Biochemist: The target is a thioredoxin-like fold domain-containing protein from Gammaproteobacteria: MSDLIEIYSASHCPHCSAATERIRDWLADVDFELQRHNVLDDIDRAVVLGIRQTPALVINGRLVHQGPITEKHLQRLLTQQPWRD

The starting nanobody, numbered sequentially, is: QVQLVESVGGLVQPGDSLRLSCAASGPNYRSLILAWFRQVPGKEREFVSHILGSRFINYADSVEGRFTISRDSAKRTVYLQMNTLAPEDTAAYYCAAIRPLTSPYLTEEDVLSWGQGTLVTVSS

The predicted pose of the binder on its target:
């Protein structure tokens, strides 16, 4: 089962298309499912997820980031701290 | 279930290079973090490097600049190129498969599979 990455945008979010393309490029050889969603298509879900800013990144059903995202921040979200035991 | 098989390690001299490989089988290989850990007998296992996809790469400070992690998706294999080896690099090296998580830390429960380990000895 592949991990699901959802990018939430709004109709008038000029930075959202660029963010989606950068995330798609960064994940080109990782076998994740990538979906783009418009907040206005399901406002109740956006509220439940806690989305207050776009672009918003939801990984496996949990909101993990809102606003502009960098490759380094995505790396931290996906790969965790390497040693805790 | 992903299964991991490491290459044979070796006995080398200081300054030598050695390349380890780890062949992965099983589902979801491309969506897993592949990692190298090492363990000196009597000490805790320590992180060496990990890779997700082809570009999400990290190294422990002690090996950065000397070791390089890479992967070949067609062969389902991850590599650790170890250059400028020193006696302190002597350890059992383990390949690991880790589910990507949003948690800020890694525990043993996060590791889906370990390889059996392979010994690298750098003579003093």
């Amino acid at each position: 089962m592949s991990d699901l990455i959802e990018i939430y945008s709004a109709s008038h979010c000029p930075h959202c298309s660029a963010a989606t393309e950068r995330i798609r490029d960064w994940l080109a050889d990782v076998d994740f499912e990538l979906q783009r969603h418009n907040v206005l298509d399901d406002i109740d879900r956006a509220v439940v997820l806690g989305i207050r800013q776009t672009p918003a990144l939801v990984i496996n059903g949990r909101l993990v980031h809102q606003g502009p995202i960098t490759e380094k921040h995505l790396q931290r979200l996906l790969t965790q701290q390497p040693w805790r035991d | 279930q992903v299964q991991l098989v490491e290459s044979v390690g070796g006995l080398v001299q200081p300054g030598d290079s050695l390349r380890l490989s780890c062949a992965a089988s099983g589902p979801n290989y491309r969506s897993l973090i592949l990692a190298w850990f090492r363990q000196v007998p009597g000490k805790e296992r320590e992180f060496v490097s990990h890779i997700l996809g082809s570009r999400f790469i990290n190294y422990a400070d002690s090996v950065e600049g000397r070791f390089t992690i890479s992967r070949d998706s067609a062969k389902r294999t991850v590599y650790l190129q170890m250059n400028t080896l020193a006696p302190e690099d002597t350890a059992a090296y383990y390949c690991a498969a880790i589910r990507p998580l949003t948690s800020p830390y890694l525990t043993e429960e996060d590791v889906l599979s370990w390889g059996q380990g392979t010994l690298v000895t750098v003579s003093s």

Structural biologist: Every structure and binding outcome here is computed rather than measured.

Biochemist: What happens with Gly53 to Leu and Arg55 to Tyr in the binder's CDR2?

Structural biologist: The variant is predicted to bind far worse than the start, and has no reliable pose. Tyrosine cannot keep Arg55's salt bridge to target Glu71, and leucine may crowd the loop near target Asp29 and Val30. The start remains our template.

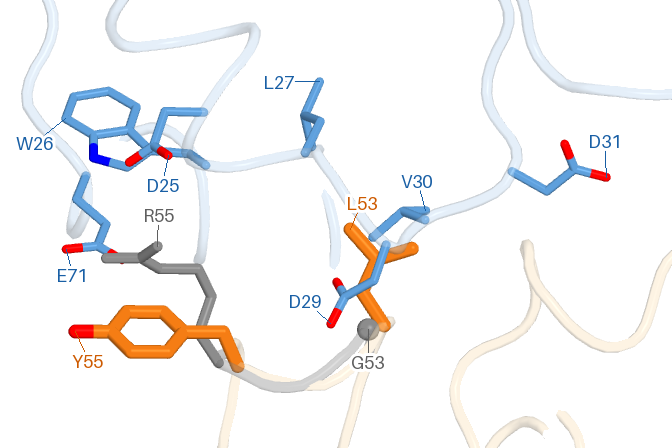
Arg55 to Tyr and Gly53 to Leu overlaid on the earlier pose near target Trp26, Asp29 and Glu71, with old side chains gray, new ones orange and target residues blue. Each close-up shows one of several predicted models, with close polar atoms joined by dashes; the text follows the consensus of the predictions, so the two can differ.

Biochemist: And His50 to Tyr in CDR2, with Thr102 to Arg in CDR3?

Structural biologist: That scores above the template and replaces it. Like histidine, Tyr50 rests on target Thr79, but it also hydrogen-bonds to that residue and Gln75, plausibly through its longer reach. Arg102 only grazes the target, though neither change is tested alone.

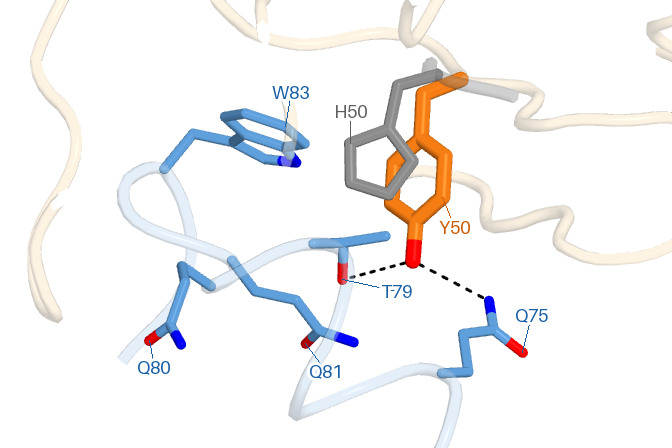
His50 to Tyr beside target Gln75 and Thr79.

Biochemist: What about Asn28 to Leu in CDR1, plus Ser54 to Leu and Phe56 to Ile?

Structural biologist: Predicted binding is far worse, with no dependable pose. In the template, CDR2's Phe56 lies against target Trp26, Leu27, Val30, Gln75 and Leu78. Isoleucine may fill that largely hydrophobic patch poorly, but the changes cannot be separated.

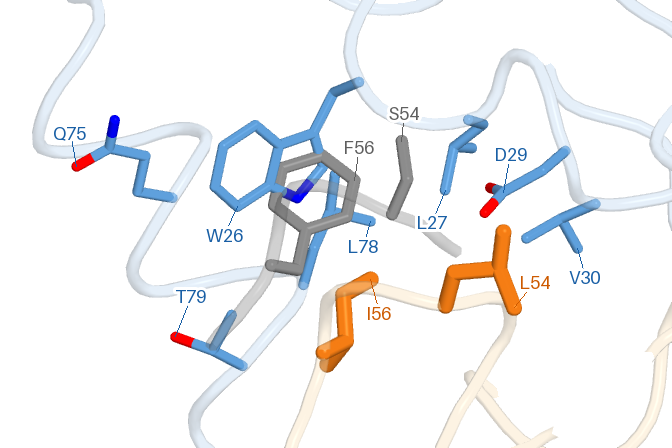
Phe56 to Ile and Ser54 to Leu near target Trp26, Asp29 and Leu78.

Biochemist: Suppose Phe56 goes to Trp, with Ile33 to Tyr and Arg102 to Ile?

Structural biologist: It scores far below the template, and its placement is uncertain. Larger rings may not fit in Phe56's patch or where CDR1's Ile33 meets target Thr79.

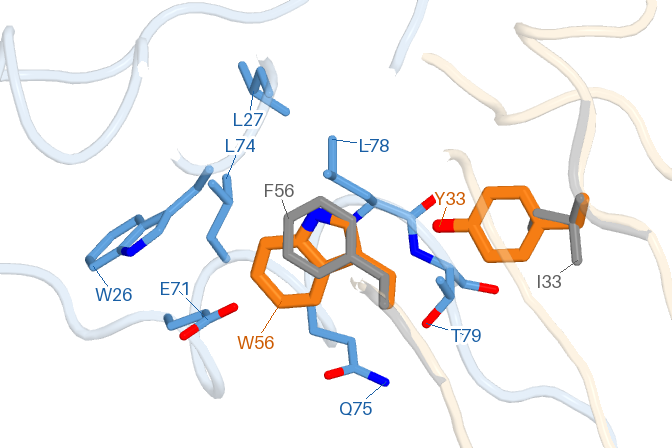
Phe56 to Trp and Ile33 to Tyr overlaid on the earlier pose near target Trp26, Leu78 and Thr79.

Biochemist: How do Leu52 to Gln, Tyr59 to Leu and Pro100 to Gln fare?

Structural biologist: They are predicted to bind worse. The pose shifts, and CDR3's position 100 leaves target Phe32 for Gln80, Gln81 and Arg84. In CDR2, Gln52 gains backbone partners but loses leucine's nonpolar contact with target Val30, while position 59 loses its hydrogen bond to target Arg84. Those losses may outweigh the gains.

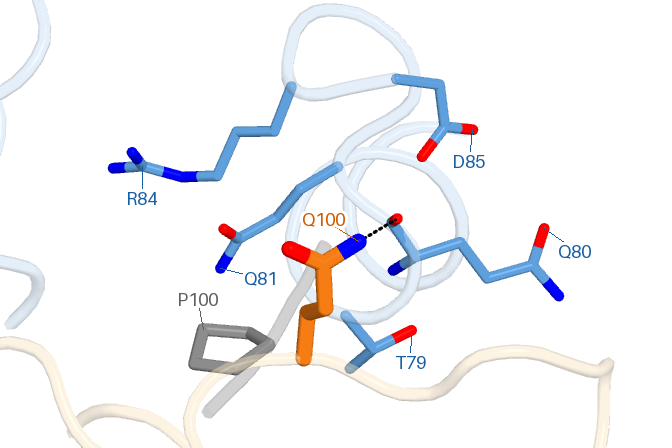
Pro100 to Gln near target Gln80, Gln81 and Arg84, with the old binder overlaid on the new pose.

Biochemist: What does a round with Arg55 to His and Pro100 to Arg give?

Structural biologist: A design predicted to bind far better, which becomes the template. The pose shifts, and Arg100 trades proline's contact with target Phe32 for a salt bridge to Asp85, a hydrogen bond to Gln81's backbone, and packing against Gln81 and Arg84. Its length and charge seem suited to this acidic chain end. His55 stays against target Trp26 but gives up the Glu71 salt bridge. The two share the credit.

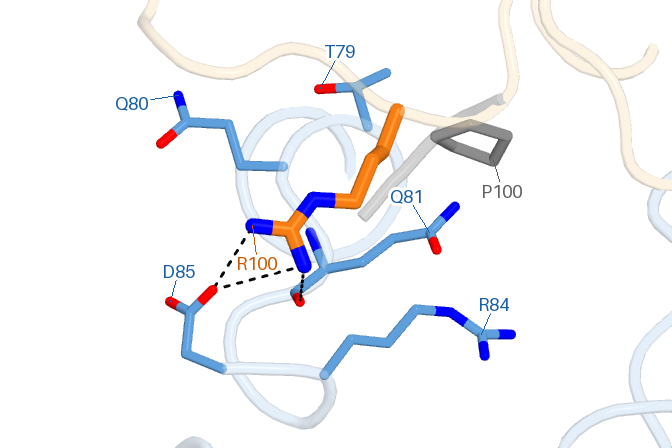
Pro100 to Arg near target Gln81, Arg84 and Asp85, with the old binder overlaid on the new pose.

Biochemist: What if Tyr50 goes back to His, and Arg100 to Pro?

Structural biologist: The pair scores far below the template. Position 50 loses its bond to target Gln75, and proline returns to Phe32 as the pose moves, abandoning Asp85. His55 is still present, so it apparently cannot sustain the gain without them.

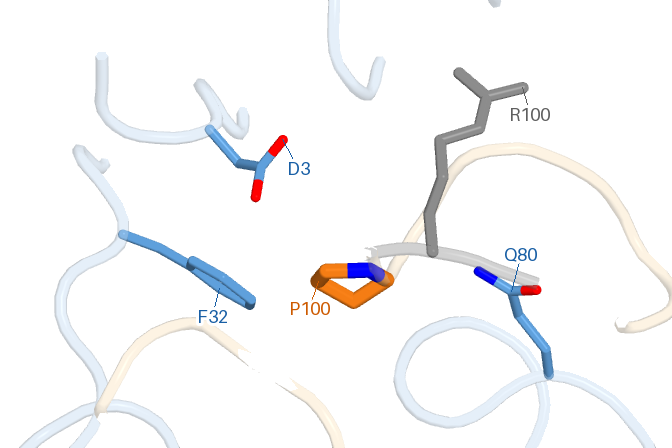
Arg100 to Pro near target Asp3, Phe32 and Gln80, with the old binder overlaid on the new pose.

Biochemist: How about Arg30 to Lys, Tyr50 to Asp and Asn58 to His?

Structural biologist: Binding is predicted to be far worse. CDR1's Lys30 meets target Asp31 and CDR2's His58 bonds to Gln75, but Asp50 has no stable partner. It is probably too short to stand in for tyrosine.

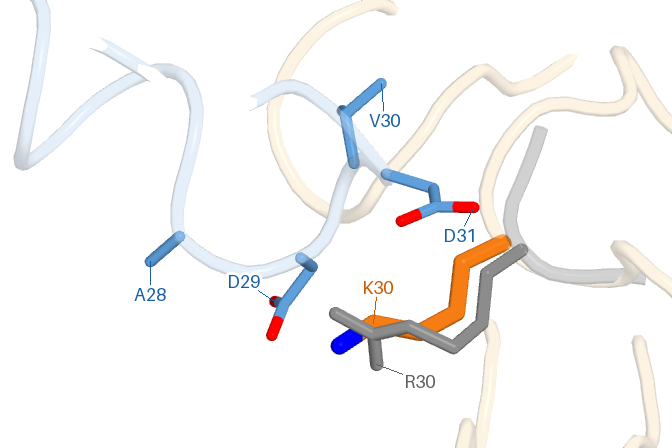
Arg30 to Lys beside target Asp29 and Asp31.

Biochemist: And Phe56 to Ile, with Leu101 to Pro and Ser103 to Pro?

Structural biologist: This falls far below the template in score, with no trustworthy pose. Besides removing Phe56's ring, it threatens the backbone hydrogen bond between CDR3's Leu101 and target Thr79, since proline has no amide hydrogen and restricts loop shape.

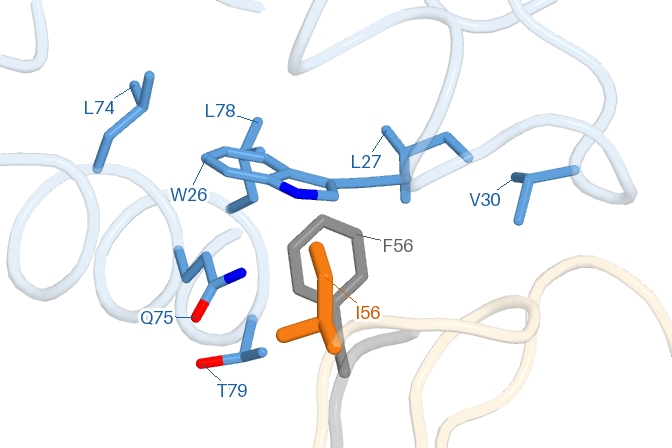
Phe56 to Ile among target Trp26, Val30, Leu74 and Leu78.

Biochemist: What comes of His55 to Arg with Arg100 to Leu?

Structural biologist: The combination is predicted to bind far worse. Arg55 forms salt bridges with target Asp25 and Glu71, yet the pose shifts and uncharged Leu100 settles on Phe32. This suggests the reach to target Asp85 matters more than those bridges.

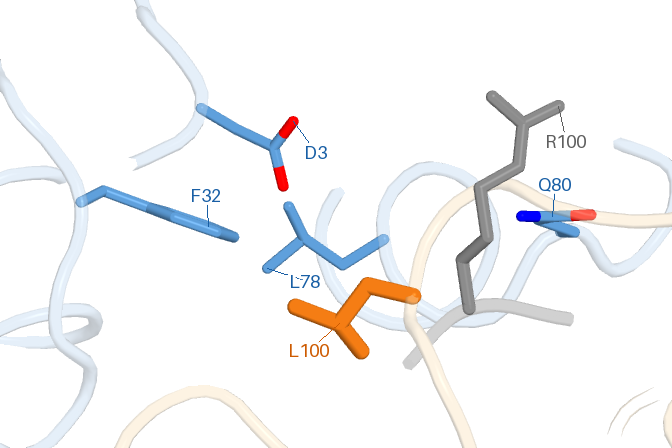
Arg100 to Leu near target Phe32, Leu78 and Gln80, with the old binder overlaid on the new pose.

Biochemist: And Arg30 to Gly with Tyr50 to Ser?

Structural biologist: They score far below the template, leaving the pose unresolved. Arg30 only brushes the target, so losing tyrosine's reach to target Gln75 and Thr79 is the likelier cause.

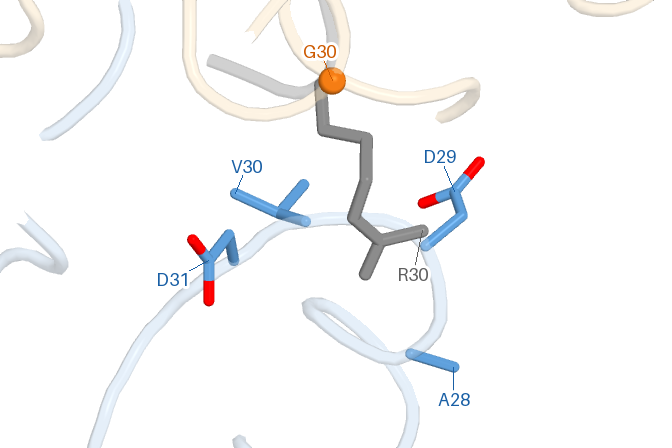
Arg30 to Gly near target Asp29 and Asp31.

Biochemist: What about Gly53 to Arg and Ser54 to Trp?

Structural biologist: Far worse predicted binding, and no convincing pose. Ser54's hydrogen bond to target Asp29 is given up, and this CDR2 turn may need glycine's small size and flexibility at 53.

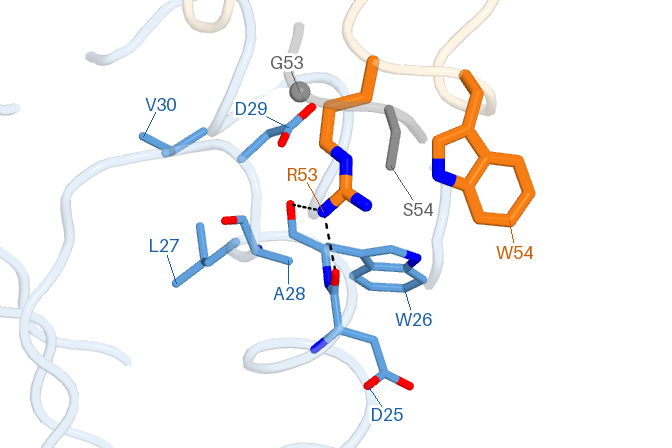
Gly53 to Arg and Ser54 to Trp near target Ala28, Asp29 and Val30.

Biochemist: How does Phe56 to Tyr do with Arg100 to His?

Structural biologist: It scores far below the template, with no settled placement. The added hydroxyl may suit the hydrophobic patch poorly, while histidine is shorter than arginine and mostly uncharged, a doubtful partner for target Asp85.

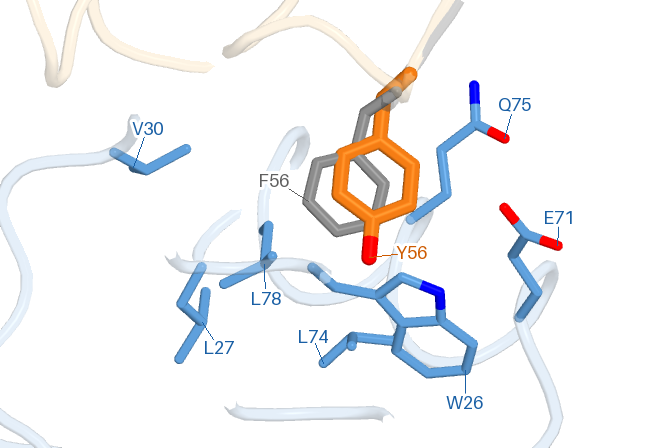
Phe56 to Tyr among target Trp26, Leu74 and Leu78.

Biochemist: Take Arg30 to Tyr, Ser31 to Arg and Gly53 to Pro.

Structural biologist: That variant is predicted to bind far worse and cannot be placed reliably. All three original residues only skim the target's Ala28 to Asp31 loop, so contacts explain little. Proline may distort the CDR2 turn.

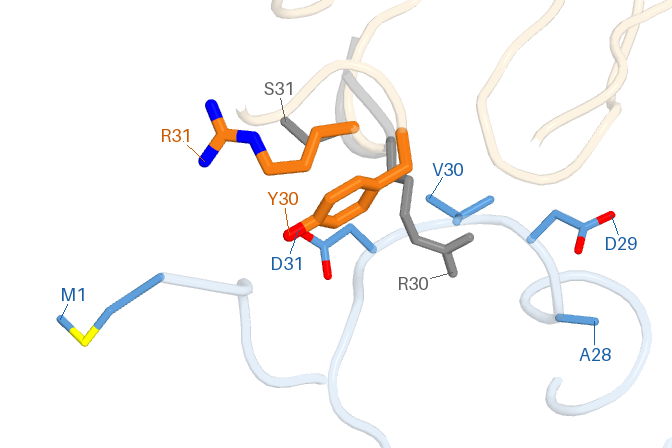
Arg30 to Tyr and Ser31 to Arg overlaid on the earlier pose near target Asp29 and Asp31.

Biochemist: And Tyr50 to Asn with Ser103 to Arg?

Structural biologist: The score lands far below the template's. The pose shifts and Asn50 loses target Gln75 and Thr79, while CDR3's position 103 still just grazes Gln80. Polarity without length seems insufficient at 50.

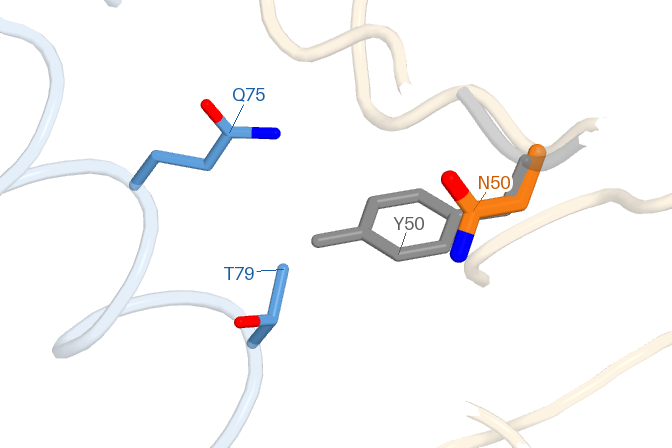
Tyr50 to Asn beside target Gln75 and Thr79.

Biochemist: What of His55 to Tyr, Arg99 to Thr and Arg100 to His?

Structural biologist: They are predicted to bind worse. Tyr55 keeps the contact with target Trp26, but both CDR3 residues lose their hydrogen bonds to Gln81, and His100 misses Asp85, which probably explains the drop.

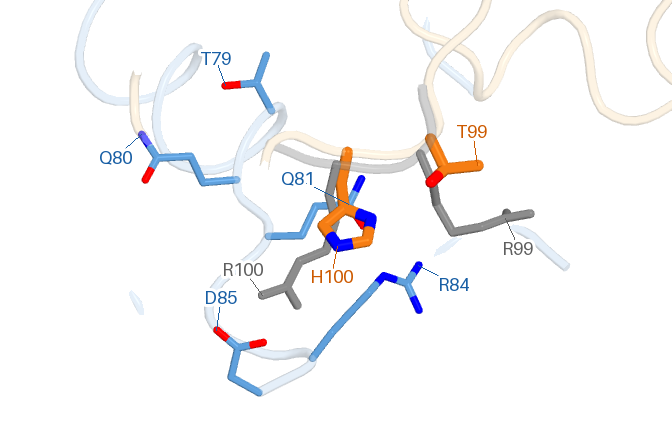
Arg100 to His and Arg99 to Thr near target Gln81 and Asp85.

Biochemist: How about Ser54 to Leu, with Pro104 to Ser and Leu106 to Ala in CDR3?

Structural biologist: This scores above the template and takes its place. Leu54 swaps serine's bond to target Asp29 for a backbone hydrogen bond with Ala28, and packs against both. Asp29 now forms salt bridges with binder Arg30 and framework Arg71, and a hydrogen bond with framework Ser73. Positions 104 and 106 make little or no contact, though they could act indirectly. Leu54's earlier poor showing may therefore reflect its companion changes or the older template.

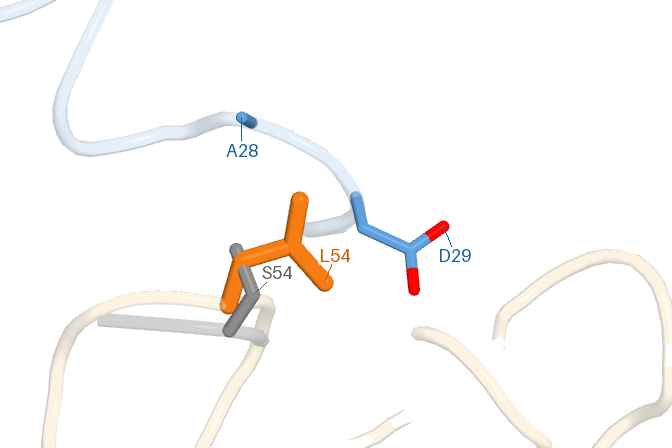
Ser54 to Leu beside target Ala28 and Asp29.

Biochemist: What happens with Ile57 to Thr and Leu101 to Pro?

Structural biologist: Predicted binding is far worse, with no credible pose. CDR2's Ile57 bonds to target Gln75 through its backbone, which threonine could also do, so I suspect proline disrupts the pairing with target Thr79.

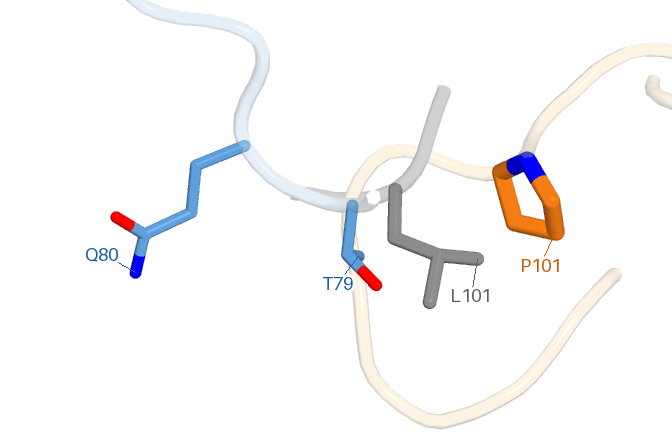
Leu101 to Pro near target Thr79 and Gln80.

Biochemist: And Asn28 to Thr, Ile57 to Lys and Leu101 to Pro?

Structural biologist: That also scores far below the template. Position 28 stays out of contact and Lys57 keeps the bond to target Gln75. Pro101 bonds to Gln81 instead of Thr79, binder Ile33 and Tyr50 also lose Thr79, and Arg100 gains target Asp3 but sits near the like-charged Arg84. Proline plausibly unseats this part of the interface.

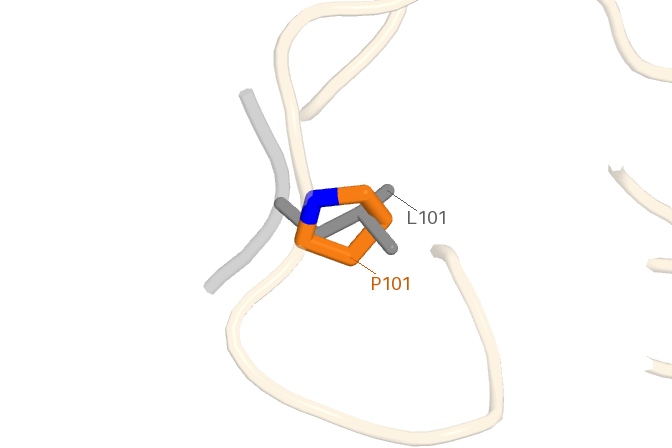
Leu101 to Pro, with the old binder overlaid on the new pose and no target residue close enough to draw.

Biochemist: Which design comes out best overall?

Structural biologist: The one carrying Tyr50, Leu54, His55, Arg100, Arg102, Ser104 and Ala106. It is predicted to bind far better than the start, with a confidently modelled interface: QVQLVESVGGLVQPGDSLRLSCAASGPNYRSLILAWFRQVPGKEREFVSYILGLHFINYADSVEGRFTISRDSAKRTVYLQMNTLAPEDTAAYYCAAIRRLRSSYATEEDVLSWGQGTLVTVSS

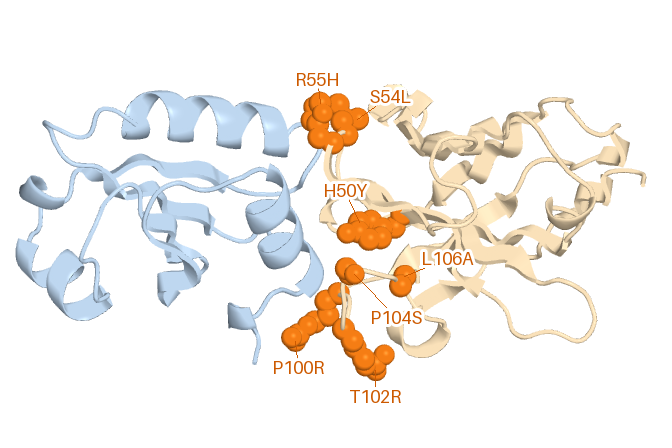
The whole final complex, target pale blue and binder pale orange, with side chains that differ from the start as orange spheres.

Biochemist: So what does this target want from a binder?

Structural biologist: The predictions favor phenylalanine at binder position 56 against target Trp26, Val30, Leu74 and Leu78, with nonpolar Leu52 alongside and His55 on Trp26. They favor tyrosine at 50, spanning target Gln75 and Thr79, and a long, positive arginine at 100 reaching Asp85. Leu54 and binder Arg30, Arg71 and Ser73 surround target Asp29, while the backbones of 57, 99 and 101 bond to target Gln75, Gln81 and Thr79.

They disfavor short side chains at 50, proline at 101, and replacing Gly53, Phe56 or Arg100. Because changes always come in groups, each of these preferences is an inference.